A methionine on a helix of the target, a bacterial SCP2 domain-containing protein, stood out at this site, with several residues of the starting nanobody gathered around it. All structures and binding outcomes here were computed predictions, not measurements.

Target sequence: MADTNTYFSTNLPQRFASDASFQSAVQNVYQFEIEGAGTWHIVPGEGVQEGAHSDPECVVSADKETFDAILDDSSLVMMKFMEGKIAASNMGLAMGLTNFLD

Starting nanobody: EVQLVESGGGLVQAGGSLRLSCAASGFTVSRADTYWYRQAPGKEREWVAAIDINDLLLYADSVKGRFTISRDNSKNTVYLQMNSLKPEDTAVYYCNVQGLSSTGRLAKYWGQGTQVTVSS

Numbering is sequential along each chain, without an antibody scheme, and every mutation is the binder's. The methionine, target M91, met binder D33 and Y35 of CDR1 and A50, D52 and L58 of CDR2. Framework W47 rested on target M82, while CDR3 lay along the target's strands.

The first design carried L100I in CDR3, where leucine had touched target V59 and S89. Predicted affinity was higher, and this became the current lead. Isoleucine kept both contacts and added target P56 and E57, suggesting that a side chain branched nearer the backbone fitted better between strand and loop.

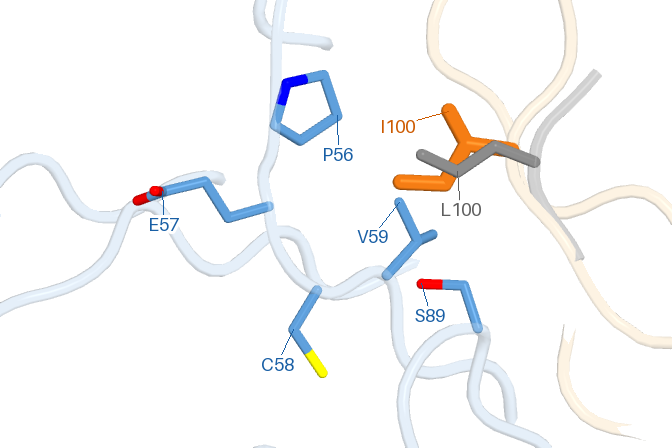
L100I is shown with the old side chain in gray, the new one in orange, and target P56, E57, V59 and S89 in blue. The close-ups each come from a single predicted structure, whose polar contacts are dashed; the text counts only contacts that most of the models share.

D33N/A50R/D52S changed three residues surrounding target M91; the aspartates had also hydrogen-bonded to the target backbone from N90 to G92. The combination was predicted to be very harmful. No reliable placement emerged, perhaps because arginine crowded the methionine where alanine had left room.

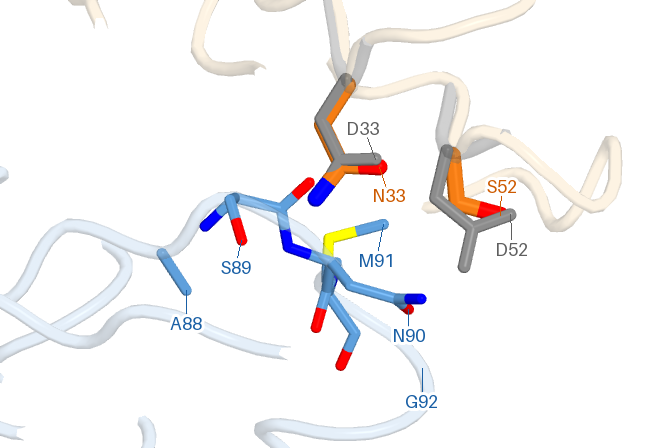
D33N and D52S are overlaid on the earlier pose near target N90, M91 and G92.

D52E/L58R altered two CDR2 residues lying against target M91, with D52 also bonded to the backbone of target G92. Predicted affinity was lower than the current lead's. Both replacements still reached M91, but the G92 bond disappeared and binder D33 lost its packing. A charged arginine may have been a poorer neighbour for methionine than leucine.

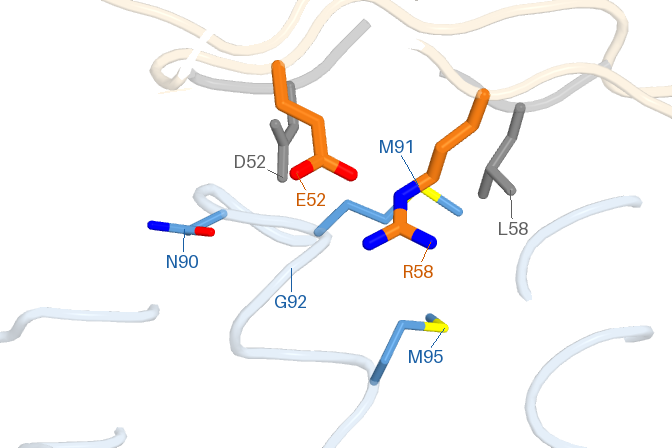
D52E and L58R appear beside target N90, M91, G92 and M95.

D33T/G104N/L106R came next. Binder D33 had held target N90 and M91, the backbones of G104 and L106 had bonded to target Q31 and E33 respectively, and the leucine had covered target V59, S61 and A87 to S89. Predicted affinity was far lower, and the binding arrangement was uncertain. Putting a charge on that uncharged strand surface was a plausible cause.

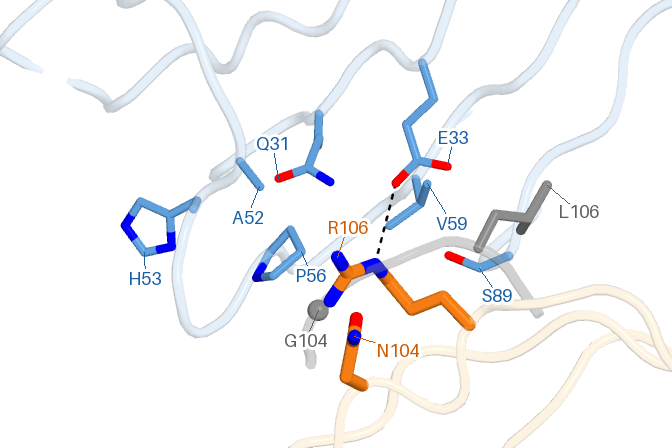
L106R and G104N are drawn with target Q31, E33, V59 and S89.

N54D/D55G/Q98N replaced two CDR2 residues without lasting target contacts and a CDR3 glutamine that touched target A87 and bonded to the A88 backbone. The set was predicted to be helpful and joined L100I in the current lead. N98 kept the hydrogen bond while easing off A87, and binder Y35 regained a contact with target M91. The shorter amide may have fitted better against the strand, though the CDR2 changes could also have mattered.

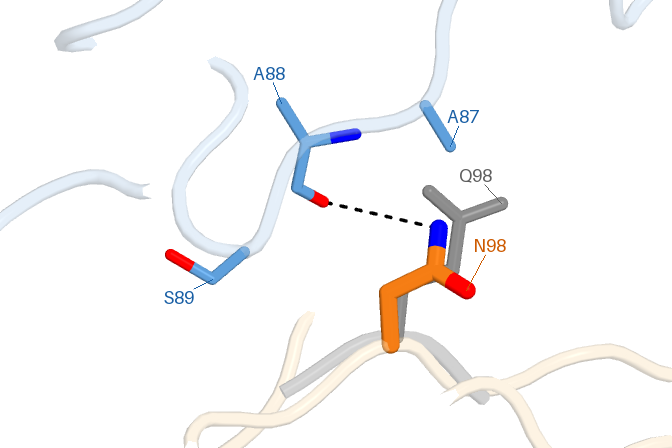
Q98N is shown next to target A87, A88 and S89.

In V29I/Y35L/D52T, the tyrosine and aspartate had both leaned on target M91, whereas the valine had no regular partner. Predicted affinity rose, and all three mutations were carried forward. L35 contacted both target F81 and M91, while I29 and T52 made no consistent contact. Leucine probably suited this hydrophobic pair, but its share of the gain was not isolated.

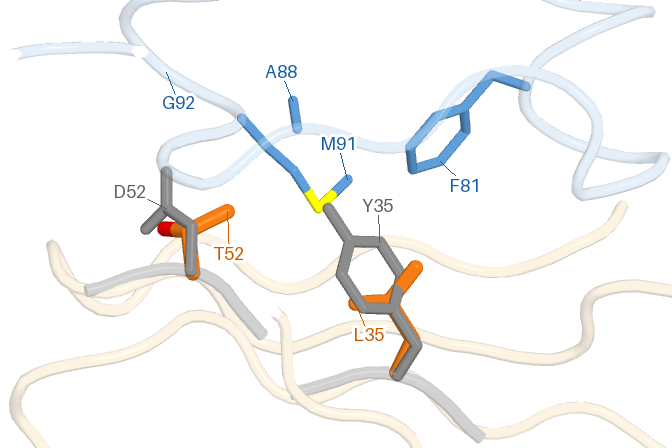
Y35L and D52T appear with target F81, A88, M91 and G92.

I100V/R105F/L106Y reworked CDR3. I100 had touched target P56, V59 and S89, R105 had met target E33, T39 and A52, and L106 had sat on the strand surface around target V59. Predicted affinity fell sharply, with no dependable model of the complex. Tyrosine may have been too bulky, and phenylalanine could not supply arginine's hydrogen bond to T39.

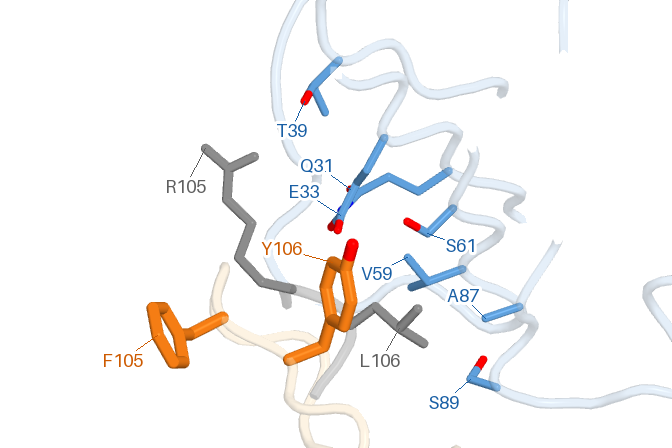
L106Y and R105F are laid onto the earlier pose by target E33, T39, V59 and S61.

L35Y/L58P/L106Y exchanged three leucines: the first on target F81 and M91, the second grazing M91, and the third on the strands. This was predicted to be strongly harmful, and the nanobody could not be placed with confidence. Tyrosine at 106 was again a suspect, although proline could also have distorted the CDR2 backbone.

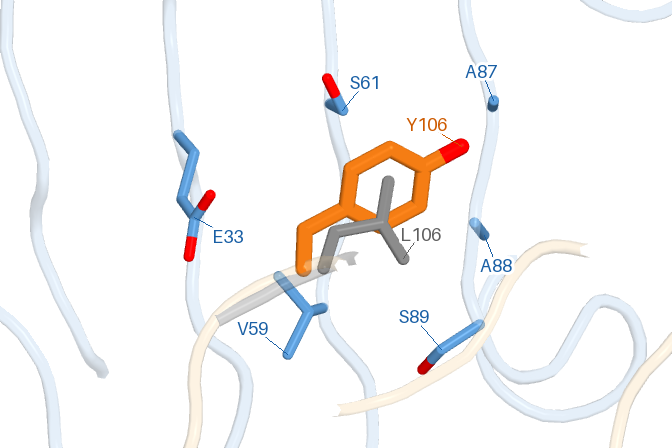
L106Y is drawn among target E33, V59, S61, A87 and S89.

I53V/G104R changed an isoleucine that brushed target N90 and the glycine whose backbone bonded to target Q31. Predicted affinity was much lower. There were no trustworthy contacts to explain this, but introducing a long, charged side chain seemed a likelier disturbance than trimming one carbon from isoleucine.

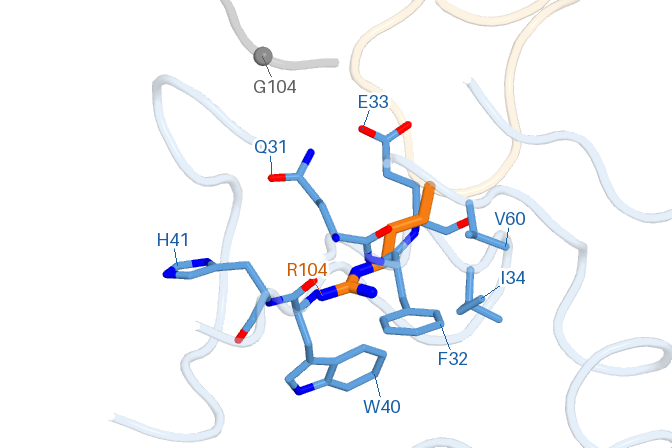
G104R is superimposed on the earlier pose near target Q31, F32, E33 and H41.

L35F/N98R/G99S replaced the leucine on target F81 and M91, along with two CDR3 residues in faint contact with the target's A87 to S89 stretch. The design was predicted to be harmful. R98 reached target A87 and S99 only skimmed S89, while F35 kept M91 but not F81. Binder Y37 lost its packing on target G84, and W47 its backbone bond to target M82, so the larger residues may have nudged the framework away.

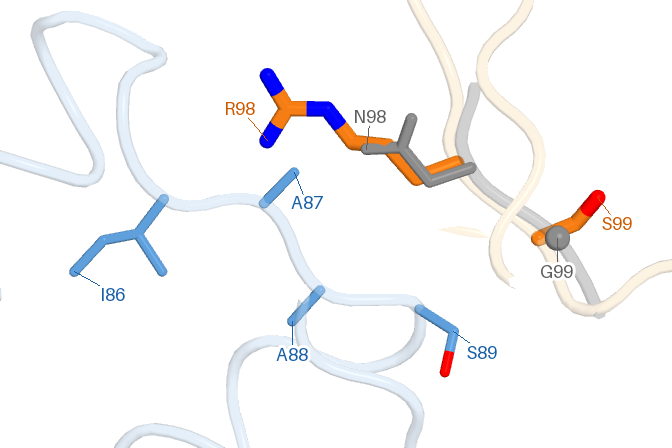
N98R and G99S are shown along target I86, A87, A88 and S89.

L35Y/K108T mutated that same leucine and a CDR3 lysine lightly touching target S61 and A87. Predicted affinity dropped. Y35 contacted only target M91, T108 had no stable partner, and binder A50 lost M91. Like phenylalanine, tyrosine appeared less able than leucine to span target F81 and M91 in this lead.

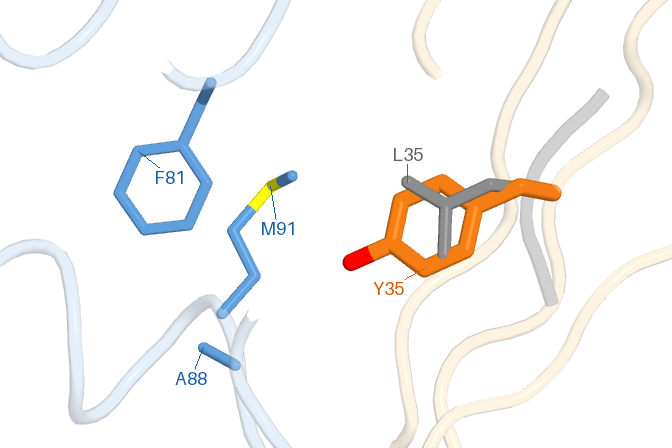
L35Y appears beside target F81, A88 and M91.

T52D/D54N/N98Q restored three starting residues. T52 and D54 had lacked persistent contacts, and N98 had just grazed target A87 to S89. The reversion was predicted to be harmful. D52 and Q98 recovered hydrogen bonds to the backbone of target G92 and A88, yet binder L35 lost target M91, and the same Y37 and W47 framework contacts as before disappeared. The added bonds seemingly came at the cost of a good fit elsewhere.

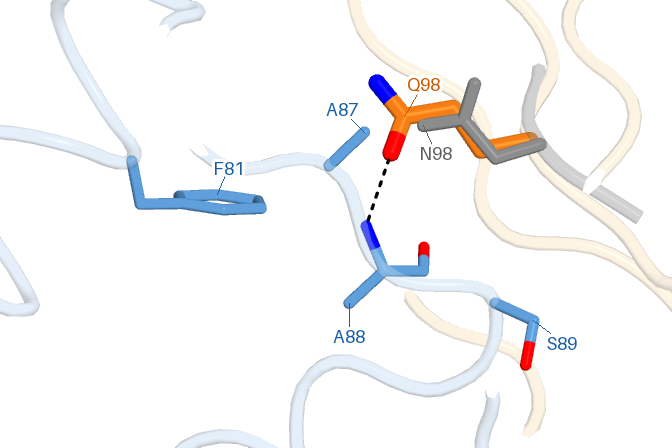
N98Q is drawn with target F81, A87, A88 and S89.

L56F/L58P/L106P changed a leucine with no settled contact, one at the edge of target M91, and the one covering the strands while bonding to target E33. Predicted affinity was far below the current lead's, and no clear binding mode appeared. Proline has no backbone NH to donate, so at 106 it would probably have disrupted both the hydrogen bond and the packing.

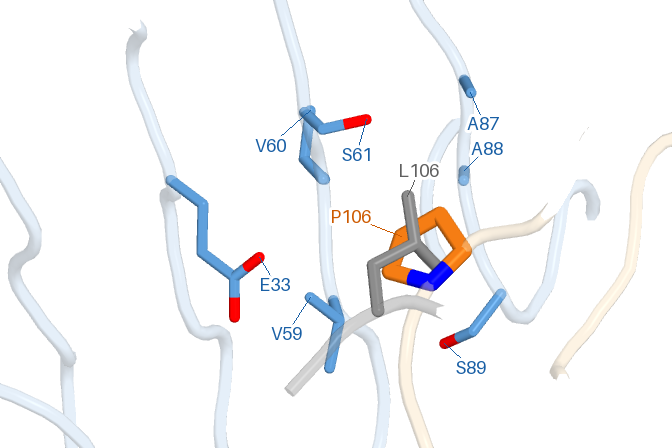
L106P is shown with target E33, V59, S61, A87 and S89.

G104Y/L106M altered the two CDR3 residues whose backbones bonded to target Q31 and E33. The pair was predicted to be very harmful, leaving the nanobody's position unresolved. The ring may have been too large at 104, or flexible methionine a poor substitute for branched leucine.

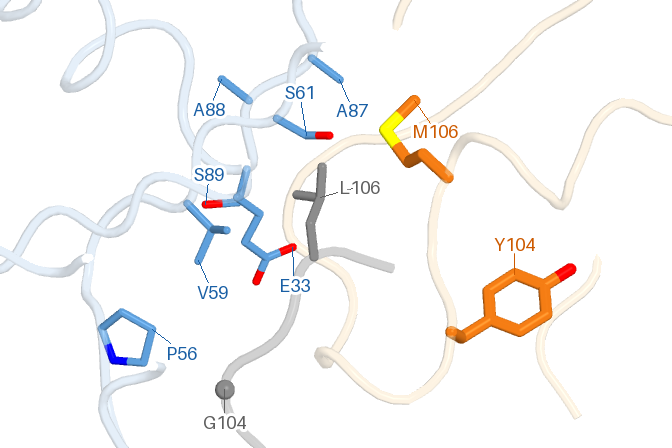
L106M and G104Y are overlaid on the earlier pose near target E33, P56, V59 and S89.

G99F/G104T gave side chains to two CDR3 glycines, one marginally touching target S89 and the other bonded to target Q31. Predicted affinity was higher, and both mutations entered the current lead. T104 kept the Q31 bond, added one to the backbone of target H53, and settled against target S54 and P56. A compact hydroxyl side chain probably suited this loop. F99 still hardly touched S89, though it could have helped by shaping CDR3.

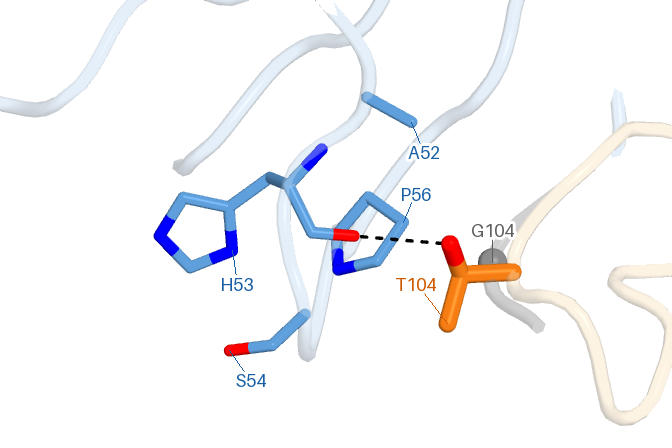
G104T appears next to target A52, H53, S54 and P56.

A32G/N98Q/T104R replaced that threonine on the target loop, an alanine without a regular contact, and the asparagine skimming target A87 to S89. Predicted affinity fell steeply. R104 kept target Q31, S54 and P56 but bonded to the S54 backbone instead of H53, while Q98 pressed on target A87 and A88. Binder L35 lost target F81, and K108 its bond to target S61, suggesting that the longer side chains shifted the interface.

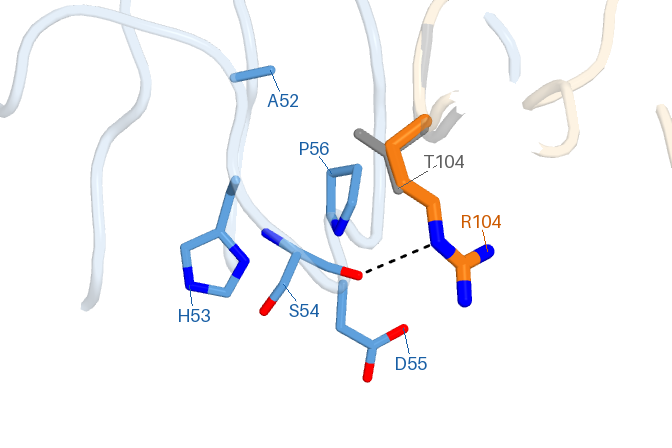
T104R is drawn beside target H53, S54, D55 and P56.

I53P/N98R/T104R changed two residues in marginal contact around target S89, plus the threonine bonded to target H53. This set was predicted to be strongly harmful. R104 again bonded to target S54 and R98 lay on target A87 and A88, while binder K108 lost A87 and Y37 lost target G84. Excess length at 98 and 104 was again a possible cause, alongside the new proline.

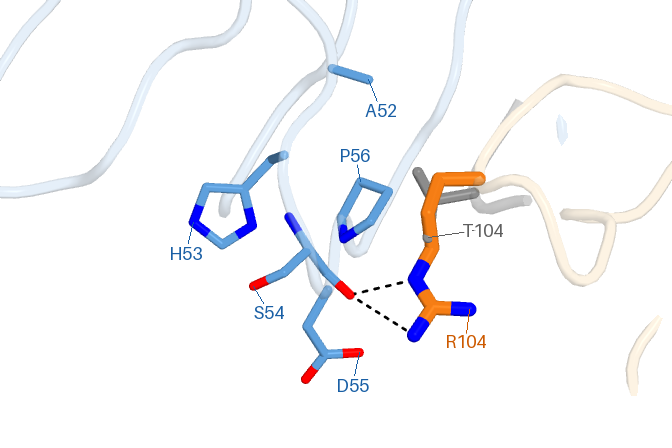
T104R is shown with the target stretch from A52 to P56.

I100Q/R105N/L106K replaced the two hydrophobic residues sharing target V59 and S89, and the arginine that formed a salt bridge with target E33 and a hydrogen bond with T39. Predicted affinity was much lower, and no convincing complex formed in the model. Hydrophobic packing and charge pairing were probably lost together.

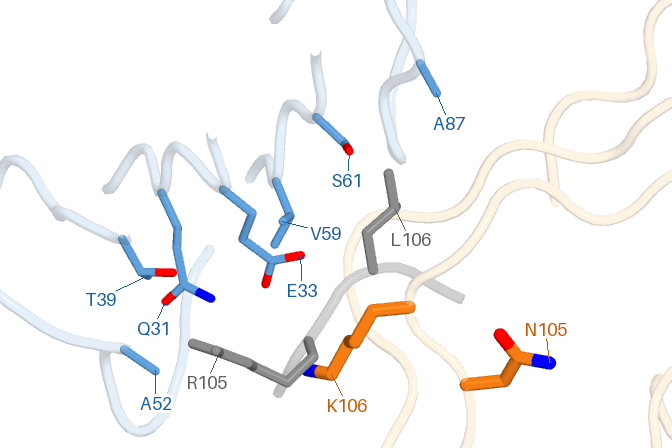
L106K and R105N are laid onto the earlier pose by target E33, T39, V59 and S61.

The best design overall was the lead that G99F/G104T produced, carrying V29I/Y35L/D52T/N54D/D55G/Q98N/G99F/L100I/G104T. Its predicted affinity was far higher than the starting nanobody's, and its interface was modelled with confidence.

Final sequence: EVQLVESGGGLVQAGGSLRLSCAASGFTISRADTLWYRQAPGKEREWVAAITIDGLLLYADSVKGRFTISRDNSKNTVYLQMNSLKPEDTAVYYCNVNFISSTTRLAKYWGQGTQVTVSS

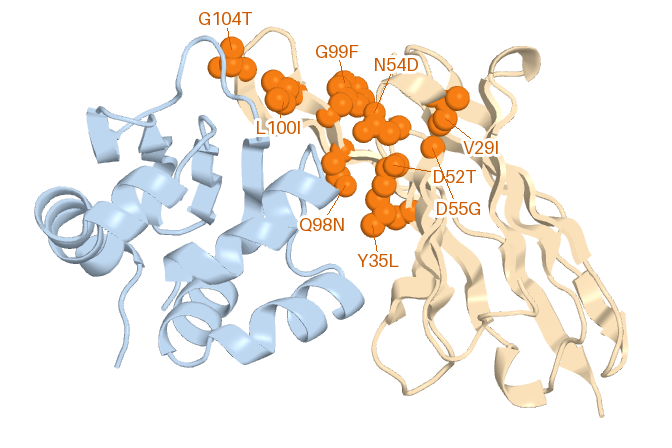
The whole final complex is shown with the target in pale blue, the binder in pale orange, and side chains that differ from the start as orange spheres.

Against the target's strands, the predictions favored branched hydrophobic residues, binder I100 and L106, over target V59 and S89. Polar contacts flanked them: compact T104 at target Q31 and H53, positive R105 at target E33 and T39, and K108 at target S61. Around target M91 they favored binder D33, a small A50 and an aliphatic L35 that also reached target F81, with framework Y37 and W47 holding target F81, M82 and G84. A short amide was preferred at binder position 98.

The predictions argued against aromatic rings at binder position 35, longer side chains at 98, arginine or tyrosine at 104, and replacing L106, since every design that did so lost a reliable placement. Only L100I was tested alone, so the other preferences were inferred from combined mutations and modelled contacts.